The starting design was a nanobody of 124 residues, modelled against a bacterial corrinoid adenosyltransferase on a patch made of several helices and a neighbouring loop.

Target sequence: MSKSSVYTKTGDQDETSLVSGTRKKKSDVRIDLYGEVDELNSHLGVLRTLIPNEKTLIHNPESTLVHLQHKLFDLGSMLACESDKWESYKLPVITIHSVQLLEDEIDKMDEILPKLKNFILPGGSRAGAYSHVLRTVSRRCERKLVEFHELGHKIPENSLELLNRMSDYFFILSRYLNFAESESETIWEKGH

Starting nanobody: QVQLQESGGGLVQPGGSLRLSCAASGRTYSLYTMGWFRQAPGKGREFVASIRRSGSNTDYTDSVKGRFTISRDNAKNTMYLQMNNLKPEDTATYYCARAEEYYPLNSEDFVSHWGQGTQVTVSS

Structure prediction before any mutation:
């Protein structure tokens, strides 16, 4: 009988070696950060399954979400590799275009949304509520990327701006999806 | 640490004009909604104008529409309030403000950071 190629016993006996020559605390931080970006991208995949049918949306986020998944994969590929190899491996570059796309999308949705007069609780429709999950995971990824940079590692250009803008995008997207699905927003009652 | 510093206030006759500036420090000025509030003697702070981070989405309180124009220059980390056709009732201390994360500047309850204020006095 043949054994499945899905697993190998080599990994079971040895430490994971994304960067085989530098297995230390810094490599643990790099592996952790790569995993955070991968988790964020997986959450994006879940959100895409929750978005209402495109014909019921005036503003459909699908193409923007797919674009973000590509950019997060690009980011992960750079983080999995030491920065002195980014050019020689021809790893992708995150351009300011992705940040500008999110800014444009935020502005479009904000123009049609009622102005907030109170703090709101995260929630609503499944897609709206899950956008809030992505908001907080994006913030966690941003914090981890900042920590990685503060430890002296080079980070991809525009990557901090992208993650920060993603959290803003998911806040507005949650409001838009609730609005589009006729879900009311629950106002936070201080001390309730 | 974010610091907001207003300038450009002063004394002006009714019908005159002033331009206020707000210089912002800190890492991410271009990521936030900015705006202006004002406080007349003996009154609470009231919303005047706000501008989204892209510069395209602005809002104004009704009493200043058509007379005041808010703008921003993200390259210089500076926001402006052009005040035309000033009236005595525009006399107040004017404050630069930054919104809480994600929230618009439509109430002082959403302000995360305030400037020091600059006095505008409109009198003959």
């Amino acid at each position: 009988m043949s054994k499945s190629s899905v697993y190998t016993k080599t990994g079971d006996q040895d430490e994971t070696s994304l960067v085989s020559g530098t297995r230390k605390k810094k490599s643990d931080v790099r592996i952790d950060l790569y995993g955070e970006v991968d988790e964020l991208n997986s959450h994006l995949g879940v959100l895409r399954t929750l978005i209402p049918n495109e014909k019921t949306l005036i503003h459909n986020p699908e193409s923007t979400l797919v674009h973000l998944q590509h950019k997060l994969f690009d980011l992960g590929s750079m983080l999995a590799c030491e920065s002195d190899k980014w050019e020689s491996y021809k790893l992708p570059v995150i351009t300011i275009h992705s940040v500008q796309l999110l800014e444009d999308e935020i502005d479009k949705m904000d123009e049609i949304l009622p102005k907030l007069k109170n703090f709101i609780l995260p929630g609503g429709s499944r897609a709206g509520a899950y956008s809030h999950v992505l908001r907080t995971v994006s913030r966690r990824c941003e914090r981890k990327l900042v920590e990685f940079h503060e430890l002296g590692h080079k980070i991809p250009e525009n990557s901090l701006e992208l993650l920060n803008r993603m959290s803003d995008y998911f806040f507005i997207l949650s409001r838009y999806l609730n609005f589009a699905e006729s879900e009311s927003e629950t106002i936070w009652e201080k001390g309730h | 640490q974010v610091q907001l510093q207003e300038s450009g206030g002063g004394l002006v006759q009714p019908g005159g004009s002033l331009r206020l500036s707000c210089a912002a420090s800190g890492r991410t000025y271009s990521l936030y909604t900015m705006g202006w509030f004002r406080q007349a003697p003996g009154k609470g702070r009231e919303f005047v104008a706000s501008i989204r981070r892209s510069g395209s989405n602005t809002d104004y309180t009704d009493s200043v529409k058509g007379r005041f124009t808010i703008s921003r220059d993200n390259a210089k980390n500076t926001m402006y309030l052009q005040m035309n056709n000033l009236k005595p009732e525009d006399t107040a201390t004017y404050y630069c403000a930054r919104a809480e994360e994600y929230y618009p500047l439509n109430s002082e309850d959403f302000v995360s950071h305030w400037g020091q204020g600059t006095q505008v006095t409109v009198s003959s």

Numbering runs sequentially along each chain, without an antibody scheme. Every structure and outcome here was computed, and none was measured.

The nanobody's CDR3 made most of the contacts. Its Tyr103 and Phe110 lay against the target loop running from Leu116 to Ile120, with Glu100, Pro104 and Asn106 alongside. Its Tyr102 rested on the helices, and its Glu101 formed a salt bridge with the target's Arg139. In CDR2, Arg52 and Arg53 paired with the target's Asp110 and Asp168, while Leu31 in CDR1 touched the target's Asn164.

Round 1 changed Phe110 to Gly, and predicted affinity decreased. The phenylalanine had covered the target's Leu116, Lys117, Asn118 and Phe119, and without it the nanobody could not be placed reliably. Glycine has no side chain and loosens the backbone, so it probably left that stretch of loop unsupported.

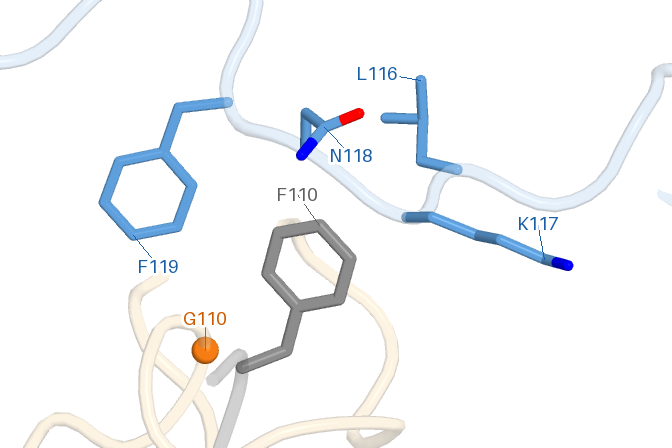
Phe110 to Gly beside target residues Leu116 to Phe119, with the old side chain gray, the new one orange and the target's residues blue. Throughout, dashed lines are the polar contacts of just the one model drawn; the discussion ignores those that don't recur across predictions.

Round 2 combined Arg53 to Tyr with Asn57 to Arg, and the pair was predicted to strengthen binding greatly. Arg53 had bridged to the target's Asp168, but at the price of sitting near the target's Arg165, another positive charge. The neutral tyrosine lay against Arg165 and Glu103 instead. Asn57 had only grazed the target's Asp107, whereas arginine formed salt bridges with Glu103, Asp104 and Asp107. The binder's Ser56 also gained a hydrogen bond to Glu103, and its Pro104 lost touch with Leu116.

In effect, a positive charge had moved from mixed surroundings to an acidic cluster. That plausibly explains the gain, though neither edit was tested alone. Both were carried into the running best.

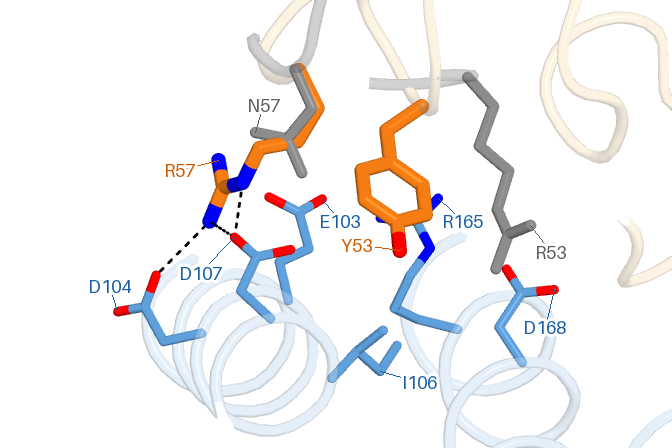
Arg53 to Tyr and Asn57 to Arg near the target's Glu103, Asp104, Asp107, Arg165 and Asp168, with the old binder laid onto the new pose.

In round 3, Leu31 to Phe and Tyr103 to Gly together ranked far worse than the running best, and no dependable pose emerged. Leu31 had touched only the target's Asn164, while Tyr103 had nestled against Leu116, Phe119 and Phe171 and hydrogen bonded to the backbone of Ile120. Losing so well connected a side chain is the likelier cause, although the two edits could not be separated here.

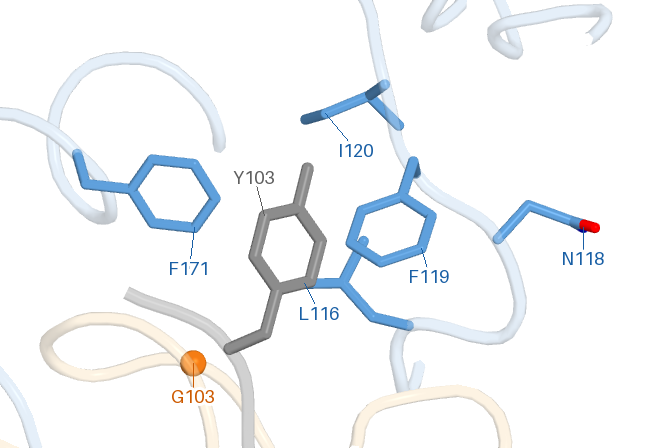
Tyr103 to Gly among the target's Leu116, Phe119, Ile120 and Phe171, with the variant laid onto the earlier design's pose.

Phe110 to Tyr, the only edit of round 4, was expected to reduce affinity sharply. It added just a hydroxyl to the ring lying along the target's Leu116 to Phe119, yet the model no longer settled on a pose. The site may lack room for that group, or make it costly to strip of water.

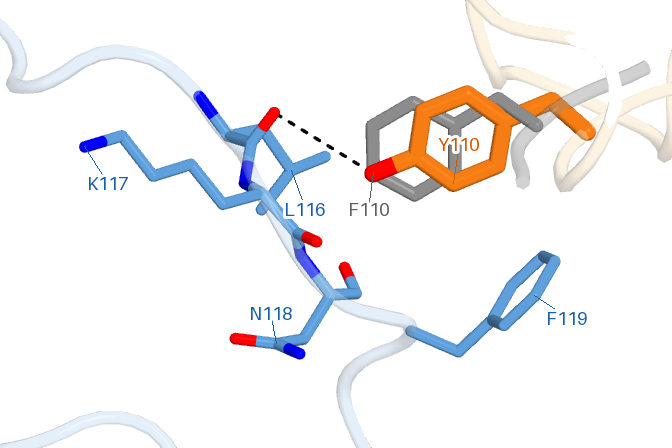
Phe110 to Tyr next to the target's Leu116, Lys117, Asn118 and Phe119.

Round 5 paired Leu31 to Phe with Phe110 to Arg, and predicted affinity fell steeply. The placement was too uncertain to read new contacts. Arginine would put a flexible, charged chain where a flat hydrophobic ring had been, close to the target's positive Lys117, which could account for the drop without involving position 31.

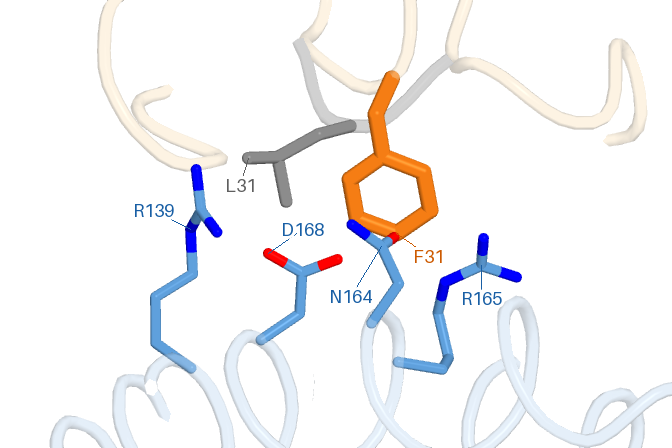
Leu31 to Phe near the target's Arg139, Asn164, Arg165 and Asp168, with the variant laid onto the earlier design's pose.

Round 6 tried Thr28 to Ile with Leu31 to Phe, a combination that was expected to hurt. Neither residue at position 28 held a consistent contact. Phe31 kept leucine's contact with the target's Asn164 and also reached Arg139 and Glu142. CDR2 traded partners: Tyr53 gained a hydrogen bond to the target's Asp168, Arg57 exchanged Asp104 for Asp110, and Ser56 lost its bond to Glu103. These mixed changes did not clearly explain the decline.

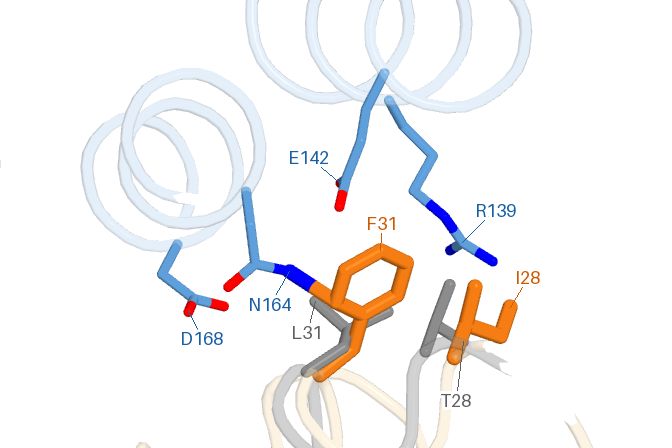
Leu31 to Phe and Thr28 to Ile, shown with the target's Arg139, Glu142, Asn164 and Asp168.

Round 7 brought Leu31 to Trp, Glu100 to Trp and Tyr103 to Met, which were predicted to weaken binding severely. The original residues had met the target at Asn164, at Phe119 and around Phe171, respectively, and the variant had no trustworthy pose. The bulky tryptophans may have crowded the interface, or the missing tyrosine may have been enough.

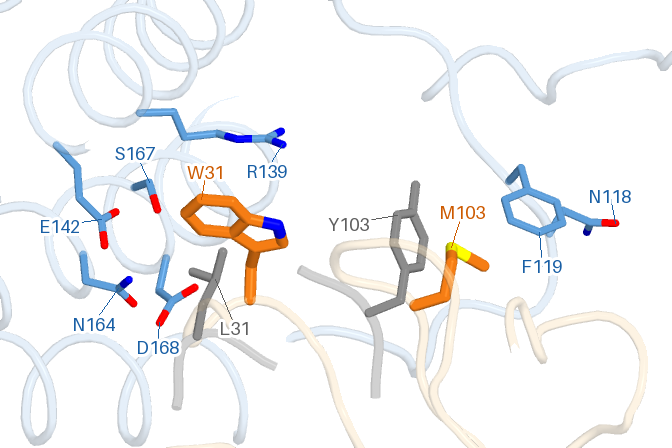
Tyr103 to Met and Leu31 to Trp, with target residues including Phe119, Arg139, Glu142 and Asn164.

With Arg57 to Lys and Phe110 to Ser, round 8 ranked much worse, and the nanobody's position became uncertain. Lysine keeps the charge, but lacks the broad guanidinium group with which arginine had engaged the target's acidic cluster. Serine is too small and polar to cover the target loop. Since changing Phe110 alone had already been costly, this said little about lysine.

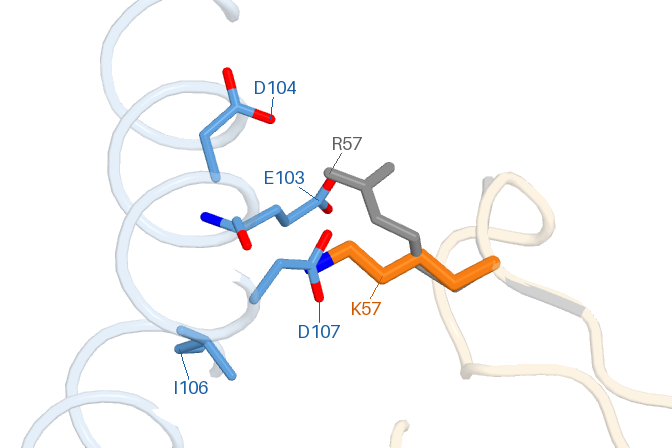
Arg57 to Lys by the target's Glu103, Asp104, Ile106 and Asp107, with the variant laid onto the earlier design's pose.

Round 9 tested Tyr103 to Met by itself, and predicted affinity dropped a long way, with no reliable pose. Methionine is hydrophobic, but has neither a ring to set against the target's Phe119 and Phe171 nor a hydroxyl for hydrogen bonding. Greasy bulk alone was apparently insufficient, and this edit could have accounted for the result of round 7.

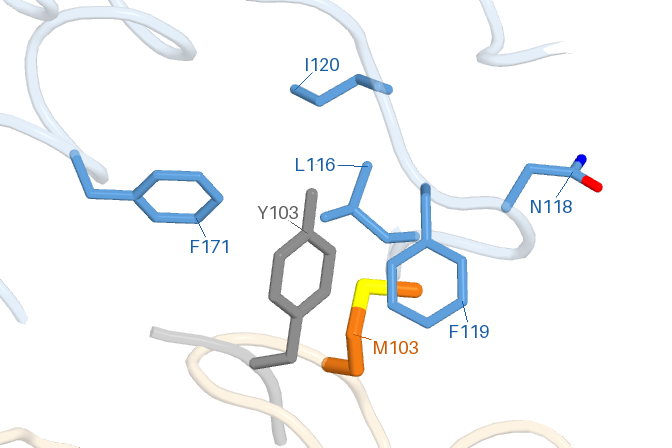
Tyr103 to Met among the target's Leu116, Asn118, Phe119, Ile120 and Phe171.

Round 10 made the edits Leu31 to Phe, Asp109 to Leu and Ser112 to Ala, which together were expected to enhance affinity. Phe31 rested on the target's Asn164, as leucine had, and position 112 had no stable contact before or after. The clearest change was at 109, where aspartate had merely brushed the target's Phe119 and leucine packed against it. A nonpolar side chain suits an aromatic neighbour better than a carboxylate does, though this round could not apportion the credit. All three edits joined the running best.

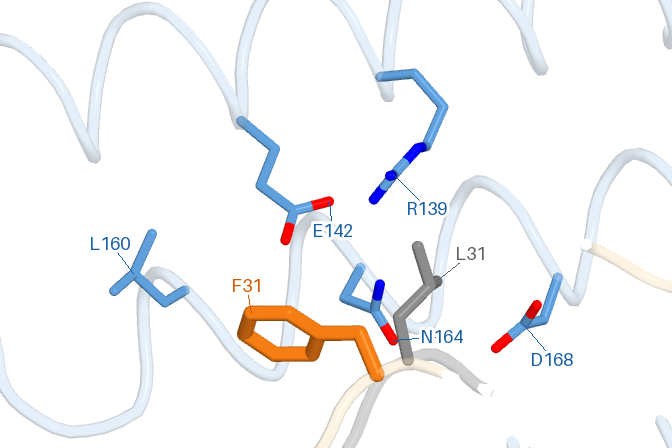
Leu31 to Phe with the target's Arg139, Glu142, Leu160, Asn164 and Asp168.

Ser56 to His and Tyr102 to Trp, in round 11, ranked worse. Histidine gave up serine's hydrogen bond to the target's Glu103 and scarcely reached that residue. Tryptophan kept tyrosine's contacts with the target's Arg135, Ser167 and Phe171, added Arg139 and a hydrogen bond to Ser167, and lost Asp168. Either loss may have outweighed what the larger ring gained.

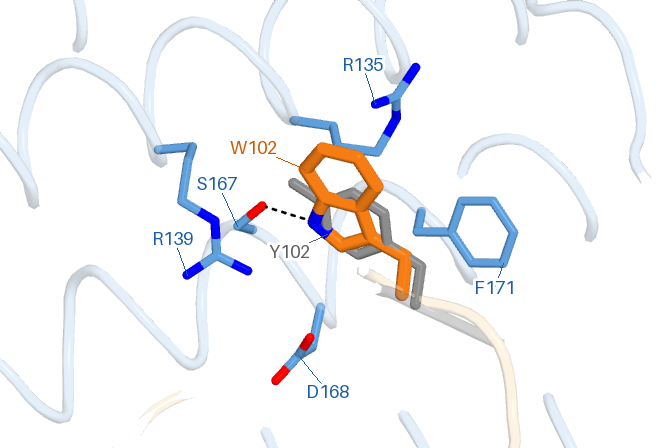
Tyr102 to Trp among the target's Arg135, Arg139, Ser167, Asp168 and Phe171.

Round 12 joined Tyr102 to Phe with Phe110 to Tyr, and the pair was predicted to weaken binding substantially. Phe102 stayed on the target's Arg135, Ser167 and Phe171 but no longer met Asp168. Tyr110 made a hydrogen bond to the backbone of Asn118 and still touched Phe119, but came away from Leu116 and Lys117. Read alongside round 4, this suggests that a new hydrogen bond was poor compensation for phenylalanine's wider fit.

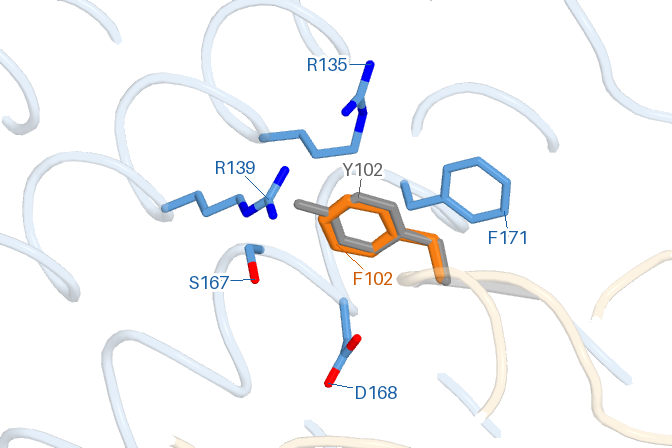
Tyr102 to Phe among the target's Arg135, Arg139, Ser167, Asp168 and Phe171.

In round 13, Tyr102 to Phe and Tyr103 to Ile were expected to hurt badly. The model found no convincing arrangement for the complex. Both hydroxyls were gone, and short, branched isoleucine probably could not span the space between the target's Phe171 and Ile120 as tyrosine had. The share due to Phe102 remained unknown.

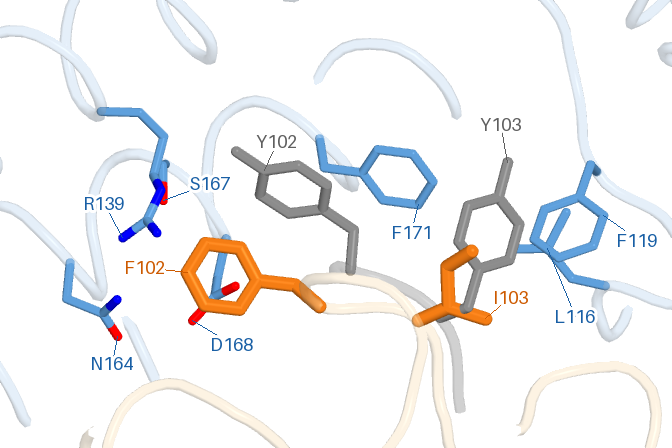
Tyr102 to Phe and Tyr103 to Ile near the target's Leu116, Phe119, Asp168 and Phe171, with the variant laid onto the earlier design's pose.

Round 14 introduced Phe31 to Met, Tyr53 to Pro and Phe110 to Ala, and predicted affinity decreased heavily. No clear pose remained. The edits removed aromatic rings from the target's Asn164, from Glu103 and Arg165, and from the loop around Phe119. Proline may also have distorted CDR2, so there were several plausible causes.

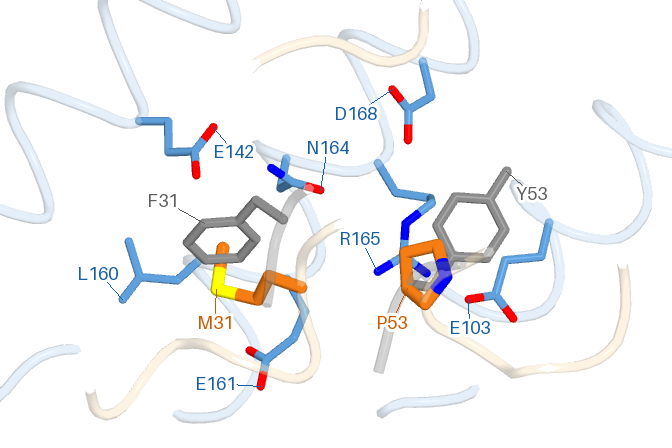
Phe31 to Met and Tyr53 to Pro, with target residues including Glu103, Glu161, Asn164 and Arg165.

Round 15 changed Glu100 to Gln, and predicted affinity increased. Both side chains lay against the target's Phe119, so the contact itself did not explain the gain. Glutamine has nearly the same shape without the charge, and is probably easier to shield from water beside an aromatic ring. The edit was kept in the running best.

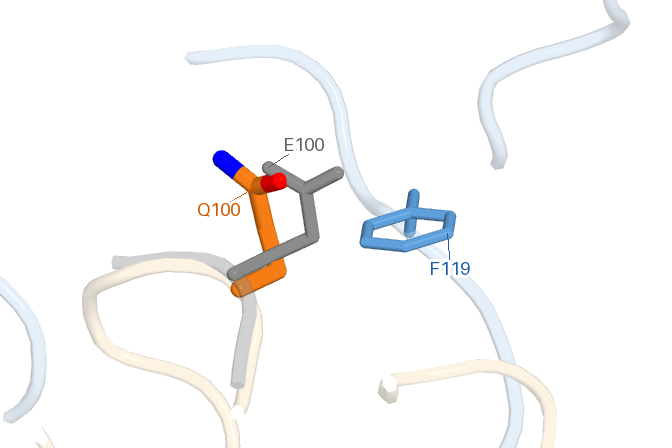
Glu100 to Gln beside the target's Phe119.

Phe31 to Leu, in round 16, restored the starting residue and was expected to reduce affinity. In the running best, phenylalanine touched the target's Glu161 and Asn164, whereas leucine touched Leu160 and Asn164. The binder's Tyr53 lost contact with Asp168 and its Ser54 lost a hydrogen bond to Glu161, although Arg57 gained packing on Asp107. The larger ring may help seat CDR2. This isolated edit favored Phe31 in this background, despite its presence in several earlier variants that ranked worse.

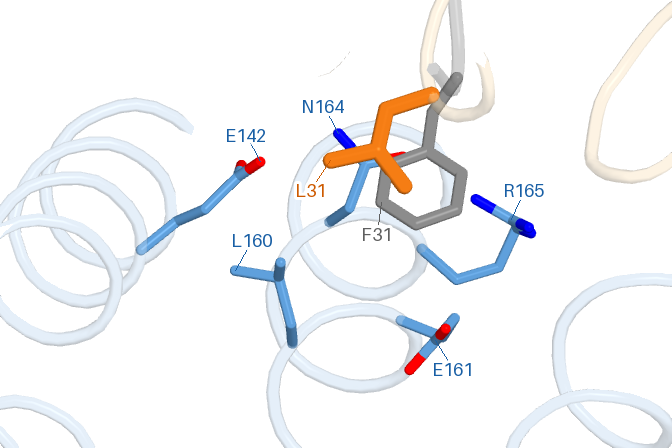
Phe31 to Leu near the target's Glu142, Leu160, Glu161, Asn164 and Arg165.

The best design overall was the one from round 15, carrying Leu31 to Phe, Arg53 to Tyr, Asn57 to Arg, Glu100 to Gln, Asp109 to Leu and Ser112 to Ala. It ranked far better than the start, and its interface was predicted with confidence.

Final nanobody: QVQLQESGGGLVQPGGSLRLSCAASGRTYSFYTMGWFRQAPGKGREFVASIRYSGSRTDYTDSVKGRFTISRDNAKNTMYLQMNNLKPEDTATYYCARAQEYYPLNSELFVAHWGQGTQVTVSS

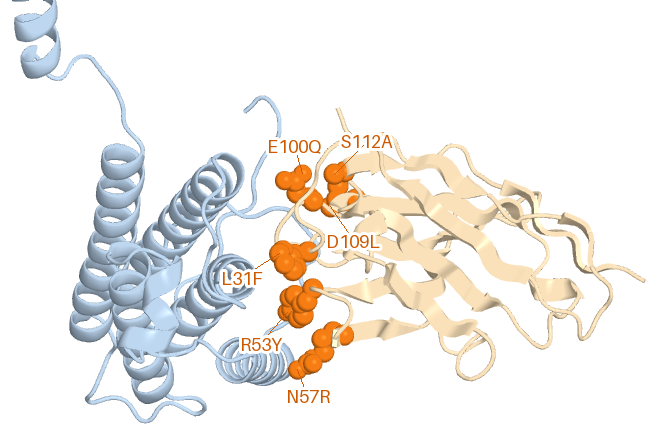
The final complex, with the target pale blue, the binder pale orange and the side chains that differ from the start as orange spheres.

Against this target, the predictions favor an aromatic core in CDR3: Phe110 along the target's Leu116 to Phe119, and Tyr103 against Phe119 and Phe171 with its hydrogen bond to the Ile120 backbone. Every variant that replaced either ranked worse, even with tyrosine at 110. Around the target's Phe119 they favor uncharged side chains, namely Gln100 and, less certainly, Leu109.

On the helices, they favor Phe31 by the target's Glu161 and Asn164, and the pairing of neutral Tyr53 beside Arg165 with positive Arg57 facing Glu103, Asp104 and Asp107. Tyr102 and Ser56 look worth keeping, though they were only changed in combinations, and Glu101 held its salt bridge to Arg139 but was never varied. The models argue against shrinking or adding polarity to Phe110, replacing Tyr103 with a nonaromatic residue, and setting a charge beside the target's Phe119 or, more tentatively, a positive one beside its Arg165.